# Reading a nanobody's interface with a DUF5622 protein

The starting design is a nanobody that sits against the strands and neighboring loops of a DUF5622 domain-containing protein from Thermoprotei, using all three CDRs and part of its framework. Every structure and every effect on binding described here comes from computation, not from experiment.

Target sequence: MKALIRIVGGAHRIKEIYDSYVKEIKEYNNQIKHTGFYLMPVRKTVKKSRKDPSKVKYNYYYGRYWYLYISTKERGIYVYVGKEKPLESLPDPPKNPLEGVEIIYDGNDILIPEDQFEKVKDLFKGYTSIVEGSKKK

Starting nanobody: QVQLQESGGGLVQPGGSLRLSCAASGFTVSDYYMRWYRQAPGEEREFVAFIIPGDGRTNYADSVKGRFTISRDNGKNTLYLQMNSLKPEDTAVYFCVALVSGGRWSWGQGTQVTVSS

The predicted pose of the binder on its target:
Amino acid sequence: MKALIRIVGGAHRIKEIYDSYVKEIKEYNNQIKHTGFYLMPVRKTVKKSRKDPSKVKYNYYYGRYWYLYISTKERGIYVYVGKEKPLESLPDPPKNPLEGVEIIYDGNDILIPEDQFEKVKDLFKGYTSIVEGSKKK
Amino acid sequence: QVQLQESGGGLVQPGGSLRLSCAASGFTVSDYYMRWYRQAPGEEREFVAFIIPGDGRTNYADSVKGRFTISRDNGKNTLYLQMNSLKPEDTAVYFCVALVSGGRWSWGQGTQVTVSS
């Protein structure tokens, strides 16, 4: 188990970093729409607290998640096709500033695995960082 | 030039099976995103099955899942659709479709499948 780093108030910082990128990725996806490919820059999961089920934590995995969208009579299907650009003829996508980082939201705070935080710690200069629980070292 | 030629269609009784083939030229089938679509009279074209290049992961329309299998044979440069437990609603022209350079989907001419007693 790796230690987690709590960034006190860090949720606001993620929004600052990510706003510009979100616009770029939307424009990129519109540019390549005719191929049926779609680049998703983040995956989200939801966790509920065992002690208080009304409390919810969100896990966000930042990266490059390529999908092919297929419209059927019944529904749309997103087929995951990988982390690499699926065709060499596609333009290179905008770089995800948080690529490879897992972020767990806890109210206004965020939690990042220690090894991932070391790669992006300069983005959080000026924020209080707290090392939280590791069960094995 | 990318060319796709379907074959294997025909008349079959309900509950029967058919295997459709799509012979490809101008590219290697295992390196490309490929699909089967179908179109019944008076209907829009409908997705049937998909296979991705490389590891060959597949996906199916809900209406055919468990009955149809998409596959490929690299030695013959051919895409297949094995259709089992056929129903009258499977009656359609079946099209082989490949994603070609430039990000365009290229379509074959189609092969007729008719499921009737």
């Amino acid at each position: 188990m790796k230690a987690l780093i709590r960034i006190v108030g860090g949720a606001h910082r993620i929004k600052e970093i990510y706003d510009s990128y979100v616009k770029e990725i939307k424009e990129y996806n519109n540019q390549i729409k005719h191929t049926g490919f779609y680049l998703m820059p983040v995956r989200k999961t939801v966790k509920k607290s065992r002690k208080d089920p009304s409390k919810v934590k969100y896990n966000y995995y930042y990266g490059r998640y390529w999908y092919l969208y297929i419209s059927t009579k019944e529904r749309g299907i997103y087929v995951y096709v990988g982390k690499e650009k699926p065709l060499e003829s596609l333009p290179d996508p905008p770089k995800n500033p948080l690529e490879g980082v897992e972020i767990i939201y806890d109210g206004n705070d965020i939690l990042i695995p220690e090894d991932q935080f070391e790669k992006v710690k300069d983005l959080f200069k000026g924020y209080t960082s707290i090392v939280e629980g590791s069960k094995k070292k | 030039q990318v060319q796709l030629q379907e074959s294997g269609g025909g008349l079959v009784q309900p509950g029967g099976s058919l295997r459709l083939s799509c012979a490809a030229s101008g590219f290697t089938v295992s390196d490309y995103y490929m699909r089967w679509y179908r179109q019944a009279p008076g209907e829009e074209r409908e997705f049937v099955a998909f296979i991705i290049p490389g590891d060959g992961r597949t996906n199916y329309a809900d209406s055919v899942k468990g009955r149809f299998t998409i596959s490929r044979d690299n030695g013959k440069n051919t895409l297949y659709l094995q259709m089992n437990s056929l129903k009258p609603e499977d009656t359609a022209v079946y099209f082989c479709v490949a994603l070609v350079s430039g990000g365009r989907w290229s379509w074959g001419q189609g092969t007729q499948v008719t499921v009737s007693s």

Residues are numbered sequentially along each chain, not by an antibody scheme. The binder's F47, F50 and N59 cover a hydrophobic stretch formed by target L68, I70, T72 and V79. Binder Y33 and L99 share target F37, while binder W105 meets target L68 and hydrogen-bonds to the backbone of target T35. Binder R57 bonds to the backbone of target Y80. In the framework, E43 and E46 form salt bridges with target K73, and D62 pairs with target R75.

Each round is compared with the baseline, the best design so far.

## R57L

What happens when leucine replaces this CDR2 arginine? The substitution is predicted to weaken binding. R57 donates a hydrogen bond to the backbone of target Y80, which a leucine side chain cannot do. Losing it is a plausible cause, though the variant cannot be placed reliably on the target.

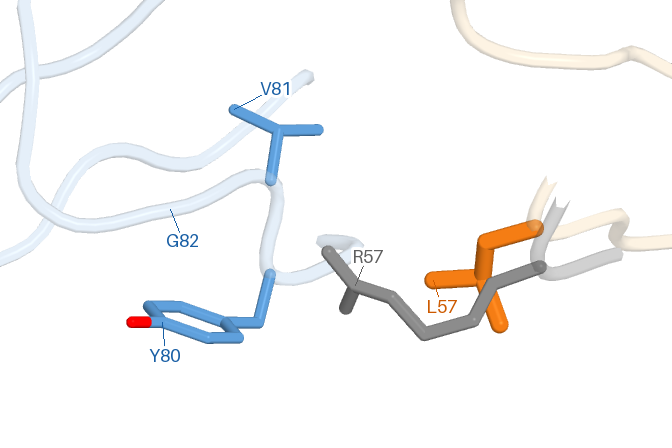
R57L beside target Y80, V81 and G82, with the old side chain gray, the new one orange and target residues blue. Throughout, dashed lines are the polar contacts of just the one model drawn; some don't hold up in repeat predictions, and the text doesn't count them.

## R57H/L99K

How does histidine fare there, together with lysine in CDR3? The pair is computed to be unfavorable. Histidine has less reach toward target Y80, and lysine brings a charge where L99 lies against target F37 and L87. Either could hurt, and the modelled arrangement is too uncertain to say which.

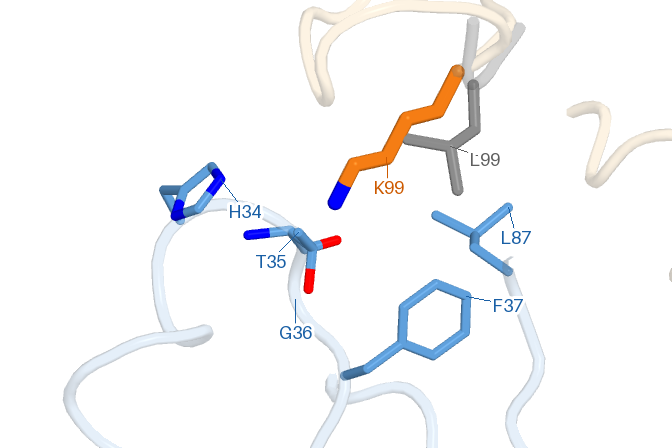
L99K, laid onto the earlier design's pose, near target T35, F37 and L87.

## R57K

Is lysine interchangeable with arginine here? No, it is predicted to weaken binding, again without a dependable structure. Positive charge alone seems insufficient, so the bond to target Y80 may need the geometry of arginine's flat guanidinium group.

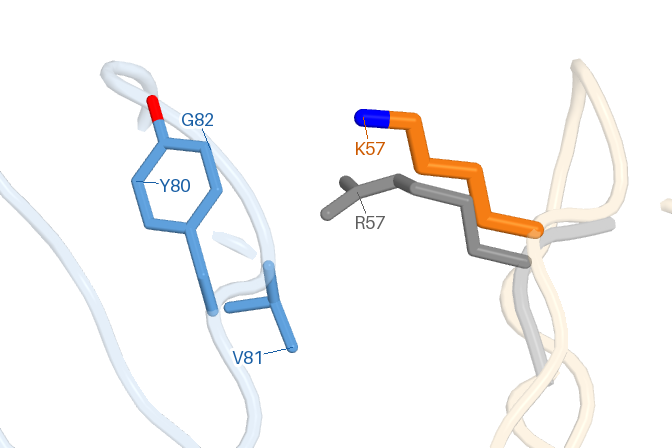
R57K near target Y80, V81 and G82.

## I52L/R57I

What about leucine at 52 and isoleucine at 57, both in CDR2? This combination is computed to be unfavorable. I52 only grazes target V79 and V81, whereas R57 supplies a hydrogen bond that isoleucine's side chain cannot. The earlier rounds make position 57 the likelier cause, but the new contacts are unresolved.

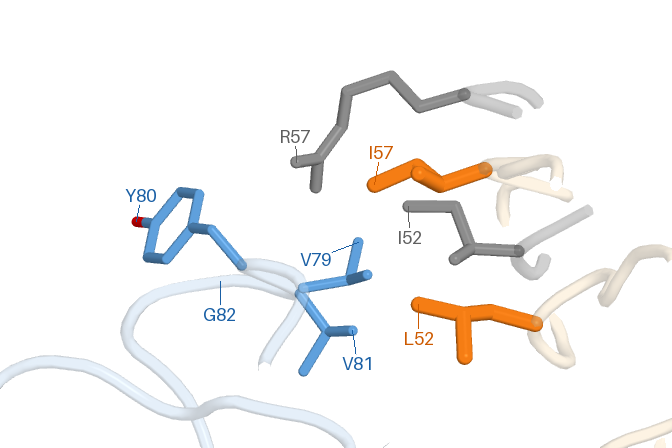
I52L/R57I with target V79, Y80, V81 and G82.

## Y33F/F50W

What comes of exchanging aromatic rings in CDR1 and CDR2? Predicted binding weakens, and the starting design remains the baseline. Y33 rests on target F37, V81 and P86, and F50 on target L68, I70 and V79. The variant loses a hydroxyl at one site and gains bulk at the other. Crowding is conceivable, but there is no trustworthy pose to show it.

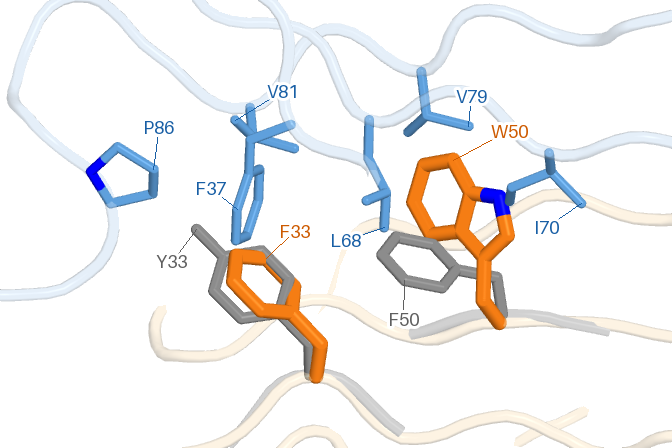
Y33F/F50W, laid onto the earlier design's pose, among target F37, L68, I70, V79, V81 and P86.

## N59V/R104I

How do branched hydrophobic side chains do at 59 in CDR2 and 104 in CDR3? They are predicted to strengthen binding, and the pair becomes the baseline. Where N59 touches target V79, valine meets target I77, a reasonable match of nonpolar surfaces. Position 104 has no lasting target contact before or after, and binder E46 stops leaning on target K73. Valine offers the more visible explanation, but its share is not isolated.

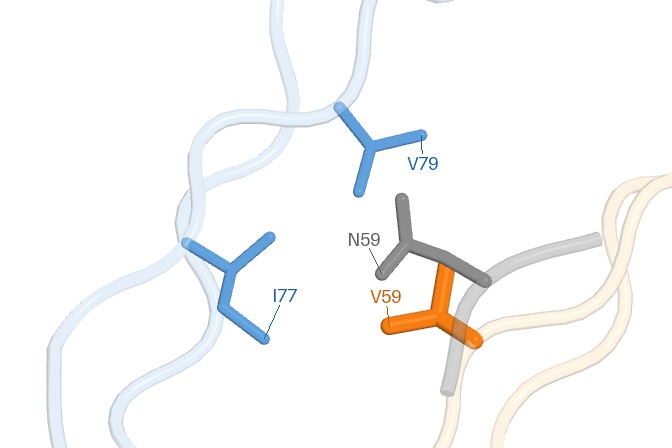
N59V with target I77 and V79.

## I52W/G103R

What follows from larger side chains at 52 in CDR2 and 103 in CDR3? The result is computed to be unfavorable. Tryptophan keeps isoleucine's contact with target V79 and adds V81. Arginine, replacing a glycine that only skims the target, lies against target H34 and makes a backbone hydrogen bond to it. These added contacts do not explain the decline.

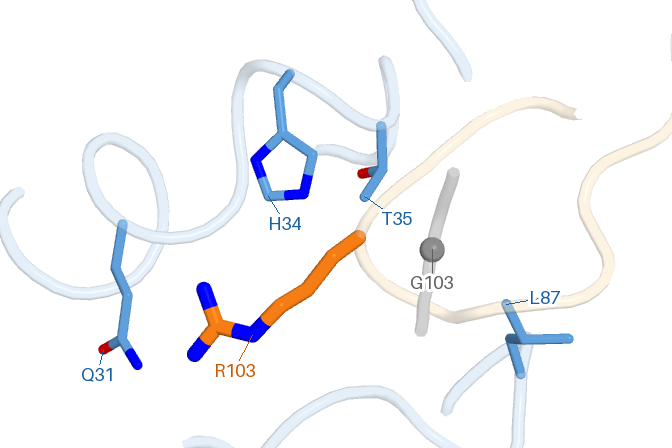
G103R near target Q31, H34, T35 and L87.

## S101Y

Does a tyrosine at 101 in CDR3 make a difference? Predicted binding is about the same, so serine stays. S101 just brushes target S89, and the larger ring finds no steady partner, which suggests that it adds little to the interface.

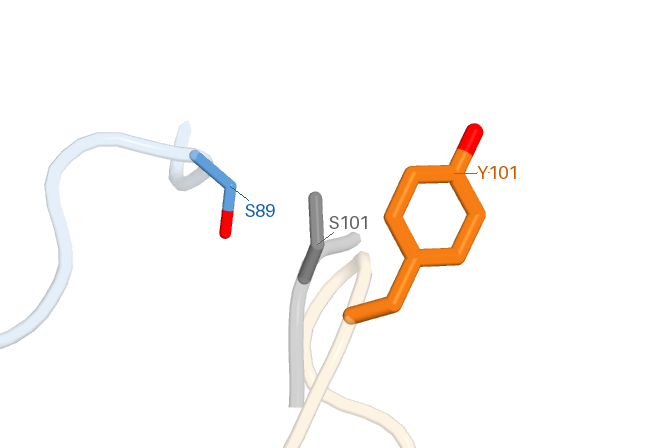
S101Y beside target S89.

## Y33N

And if asparagine takes the place of this CDR1 tyrosine? The substitution is predicted to weaken binding sharply. The ring of Y33 spans target F37, V81 and P86, a nonpolar patch that a small polar amide would probably cover poorly. No reliable arrangement emerges for the variant.

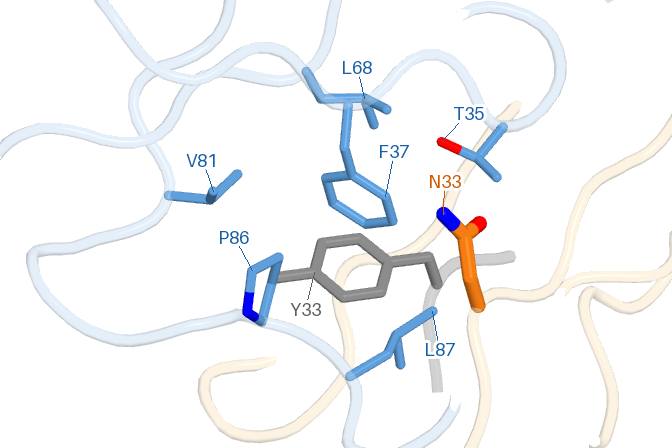
Y33N among target F37, L68, V81 and P86.

## G102F/G103Y

What happens when two CDR3 glycines become aromatic? The change is computed to be favorable, and both substitutions carry forward. F102 keeps glycine's backbone hydrogen bond to target S89, adds one to target H34, and nestles among target I32, H34, T35, S89, L90 and P91. Y103 makes no persistent contact. Nearby, binder L99 shifts from target F37 to T35, and binder W105 loses its bond to the T35 backbone. Filling the space between the target's helix and loop plausibly helps, though replacing either glycine could also stiffen CDR3.

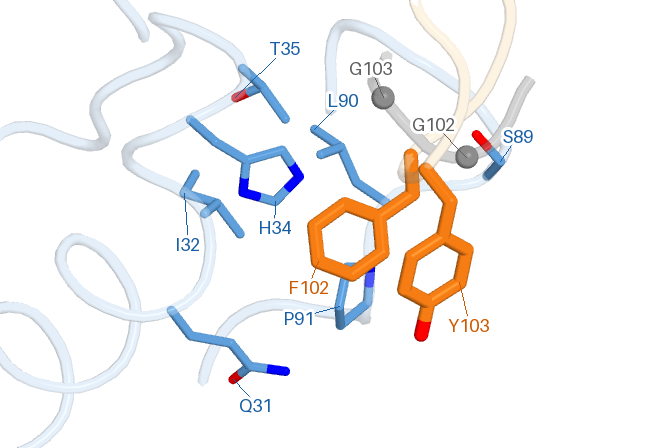
G102F/G103Y with target I32, H34, T35, S89, L90 and P91.

## R35L/S101A

How does the design respond to leucine at 35 in CDR1 and alanine at 101 in CDR3? Binding is predicted to become much weaker. Binder R35 only lightly touches target T35 and L68, leucine similarly grazes target I70, and alanine loses serine's faint contacts. Those small differences hardly account for the drop. Other contacts shift, with binder L99 leaving target T35 and binder F102 leaving target I32, so the effect may be indirect.

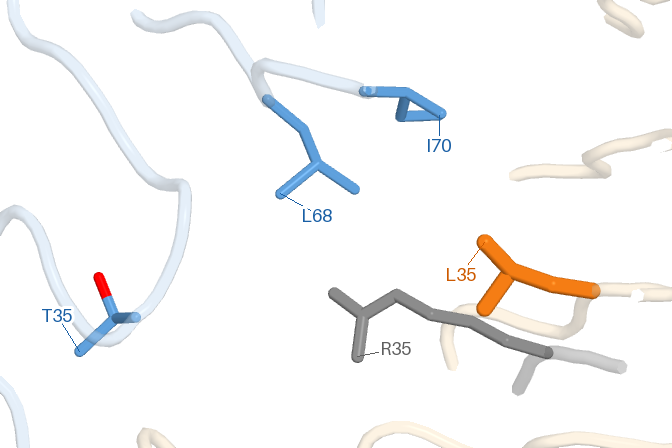
R35L near target T35, L68 and I70.

## R57Y/F102L

What about tyrosine at 57 with leucine at 102? Together they are computed to be strongly unfavorable. Tyrosine rests on target V79 but gives up the hydrogen bond to target Y80. Leucine retains target T35, L90 and the backbone bond to S89, losing the rest of phenylalanine's contacts. This round alone cannot divide the cost between them.

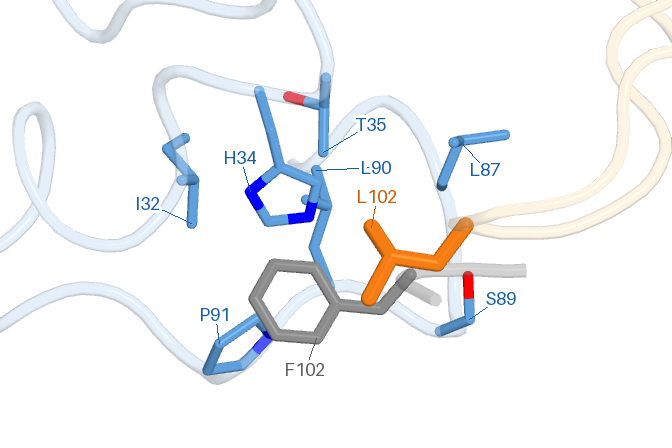
F102L among target I32, H34, T35, S89, L90 and P91.

## F50L

How does leucine compare with phenylalanine at 50 in CDR2? It is predicted to strengthen binding and joins the baseline. Both side chains sit against target L68 and I70, so the contacts do not explain the gain. A smaller, more flexible hydrophobic group may simply fit these strands more comfortably.

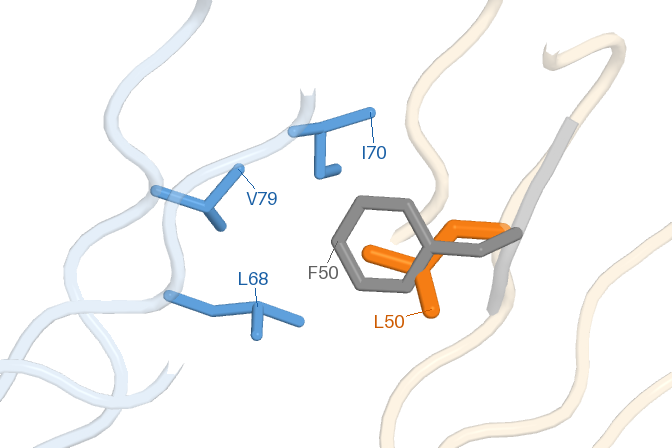
F50L with target L68, I70 and V79.

## L99Y

What does a tyrosine do at 99 in CDR3? The substitution is computed to be unfavorable. It reaches the same target residues as leucine now does, T35, F37 and L87, while binder W105 loses its contact with target T35. The ring may displace a neighbor without gaining a partner of its own.

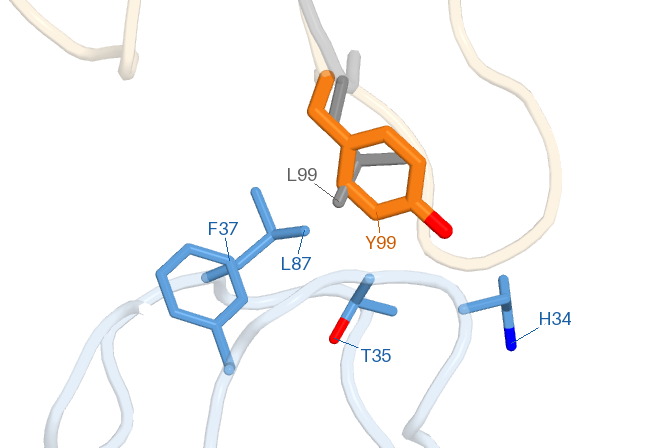
L99Y beside target H34, T35, F37 and L87.

## Y33F/V59N

What if position 33 loses its hydroxyl and 59 returns to asparagine? The computed effect is roughly neutral, and the baseline stands. Phenylalanine preserves tyrosine's contacts with target F37, L68, V81 and P86, suggesting that the ring matters most. Asparagine keeps target V79 but loses I70 and I77, which valine reaches in this baseline. Unless the two substitutions offset each other, valine matters less here than N59V/R104I might suggest.

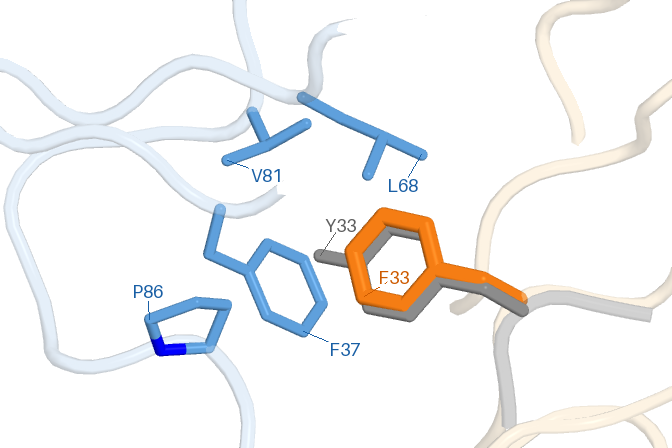
Y33F with target F37, L68, V81 and P86.

## F102L

How does leucine at 102 behave on its own? Predicted binding barely changes, and phenylalanine is retained. Leucine loses side-chain contact with the target's helix but keeps the backbone bonds to target H34 and S89, and still lies against target S89, L90 and P91. That points to R57Y as the main cost in R57Y/F102L, although the baselines differ at position 50.

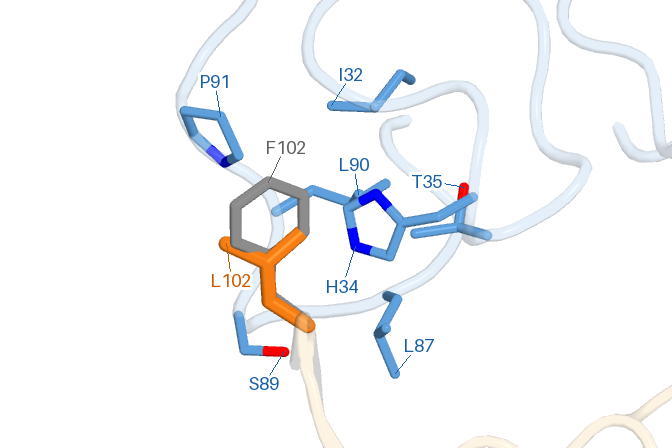
F102L near target H34, T35, S89, L90 and P91.

## Y32I/R57N

Where do isoleucine at 32 in CDR1 and asparagine at 57 leave the design? They are predicted to weaken binding. Y32 leans on target L87 and R57 bonds to target Y80, and neither replacement holds a steady contact. Asparagine can donate hydrogen bonds but is probably too short for this one. Losing the ring at 32 may also contribute.

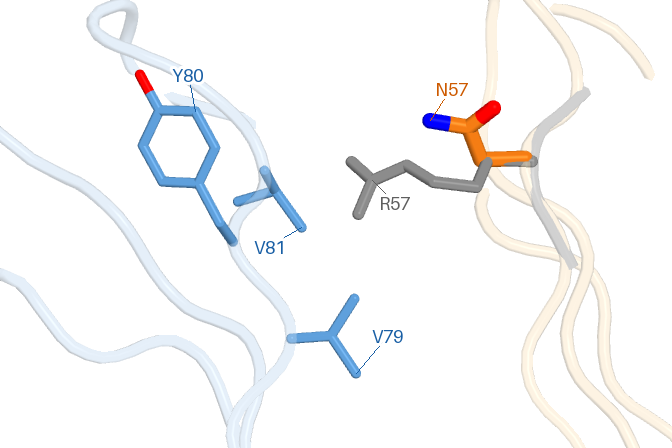
R57N beside target V79, Y80 and V81.

## L99I/F102D

What is the effect of isoleucine at 99 and aspartate at 102? Computed binding is about level, so neither is adopted. Isoleucine keeps target T35 and L87 but loses F37, and aspartate merely skims target S89. Meanwhile, binder V100 gains a backbone hydrogen bond to target S89, and binder Y103 gains one to target H34 while settling against target T35. CDR3 appears to compensate through neighboring residues.

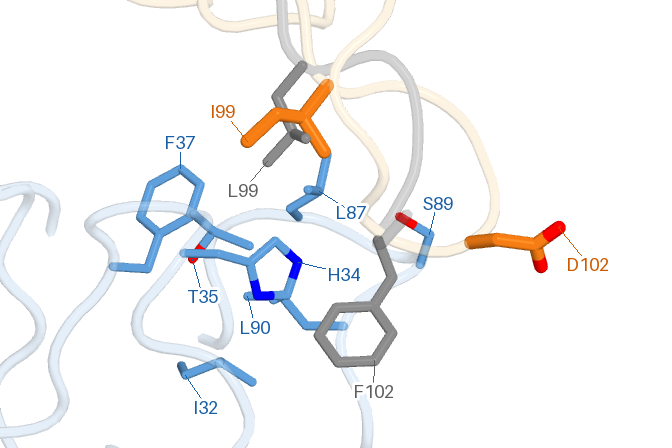
L99I/F102D among target I32, H34, T35, F37, L87, S89 and L90.

## The resulting design and what the target favors

The best design carries F50L/N59V/G102F/G103Y/R104I. It is predicted to bind far more strongly than the start, and its interface is modelled with confidence.

Final nanobody: QVQLQESGGGLVQPGGSLRLSCAASGFTVSDYYMRWYRQAPGEEREFVALIIPGDGRTVYADSVKGRFTISRDNGKNTLYLQMNSLKPEDTAVYFCVALVSFYIWSWGQGTQVTVSS

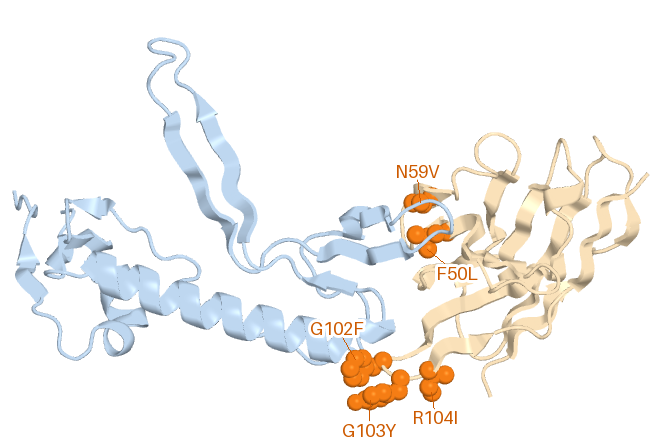
The whole final complex, with the target pale blue, the binder pale orange and side chains that differ from the start as orange spheres.

The predictions favor a closely fitted hydrophobic surface, supported by hydrogen bonds to the target's backbone. Binder position 57 prefers arginine, which reaches target Y80: every variant replacing it fares worse, even with lysine. Position 33 favors an aromatic ring over target F37, L68, V81 and P86, with the hydroxyl apparently optional. Leucine is preferred to phenylalanine at 50, against target L68 and I70, and to tyrosine at 99, against target T35, F37 and L87. Valine at 59 suits its nonpolar surroundings, though its own benefit is uncertain.

In CDR3, the predictions favor F102 and Y103 together over two glycines. The useful feature may be backbone bonding to both target H34 and S89, since variants that lose the ring at 102 but keep such bonds hold level. The framework salt bridges to target K73 and R75 persist, but their importance is untested.

The changes to avoid are replacing R57, putting a small polar residue at 33, and adding bulk at 50 or 99. R35L/S101A and I52W/G103R are also disfavored as pairs, showing that lightly touching residues are not always free to change and that extra contacts need not improve predicted binding.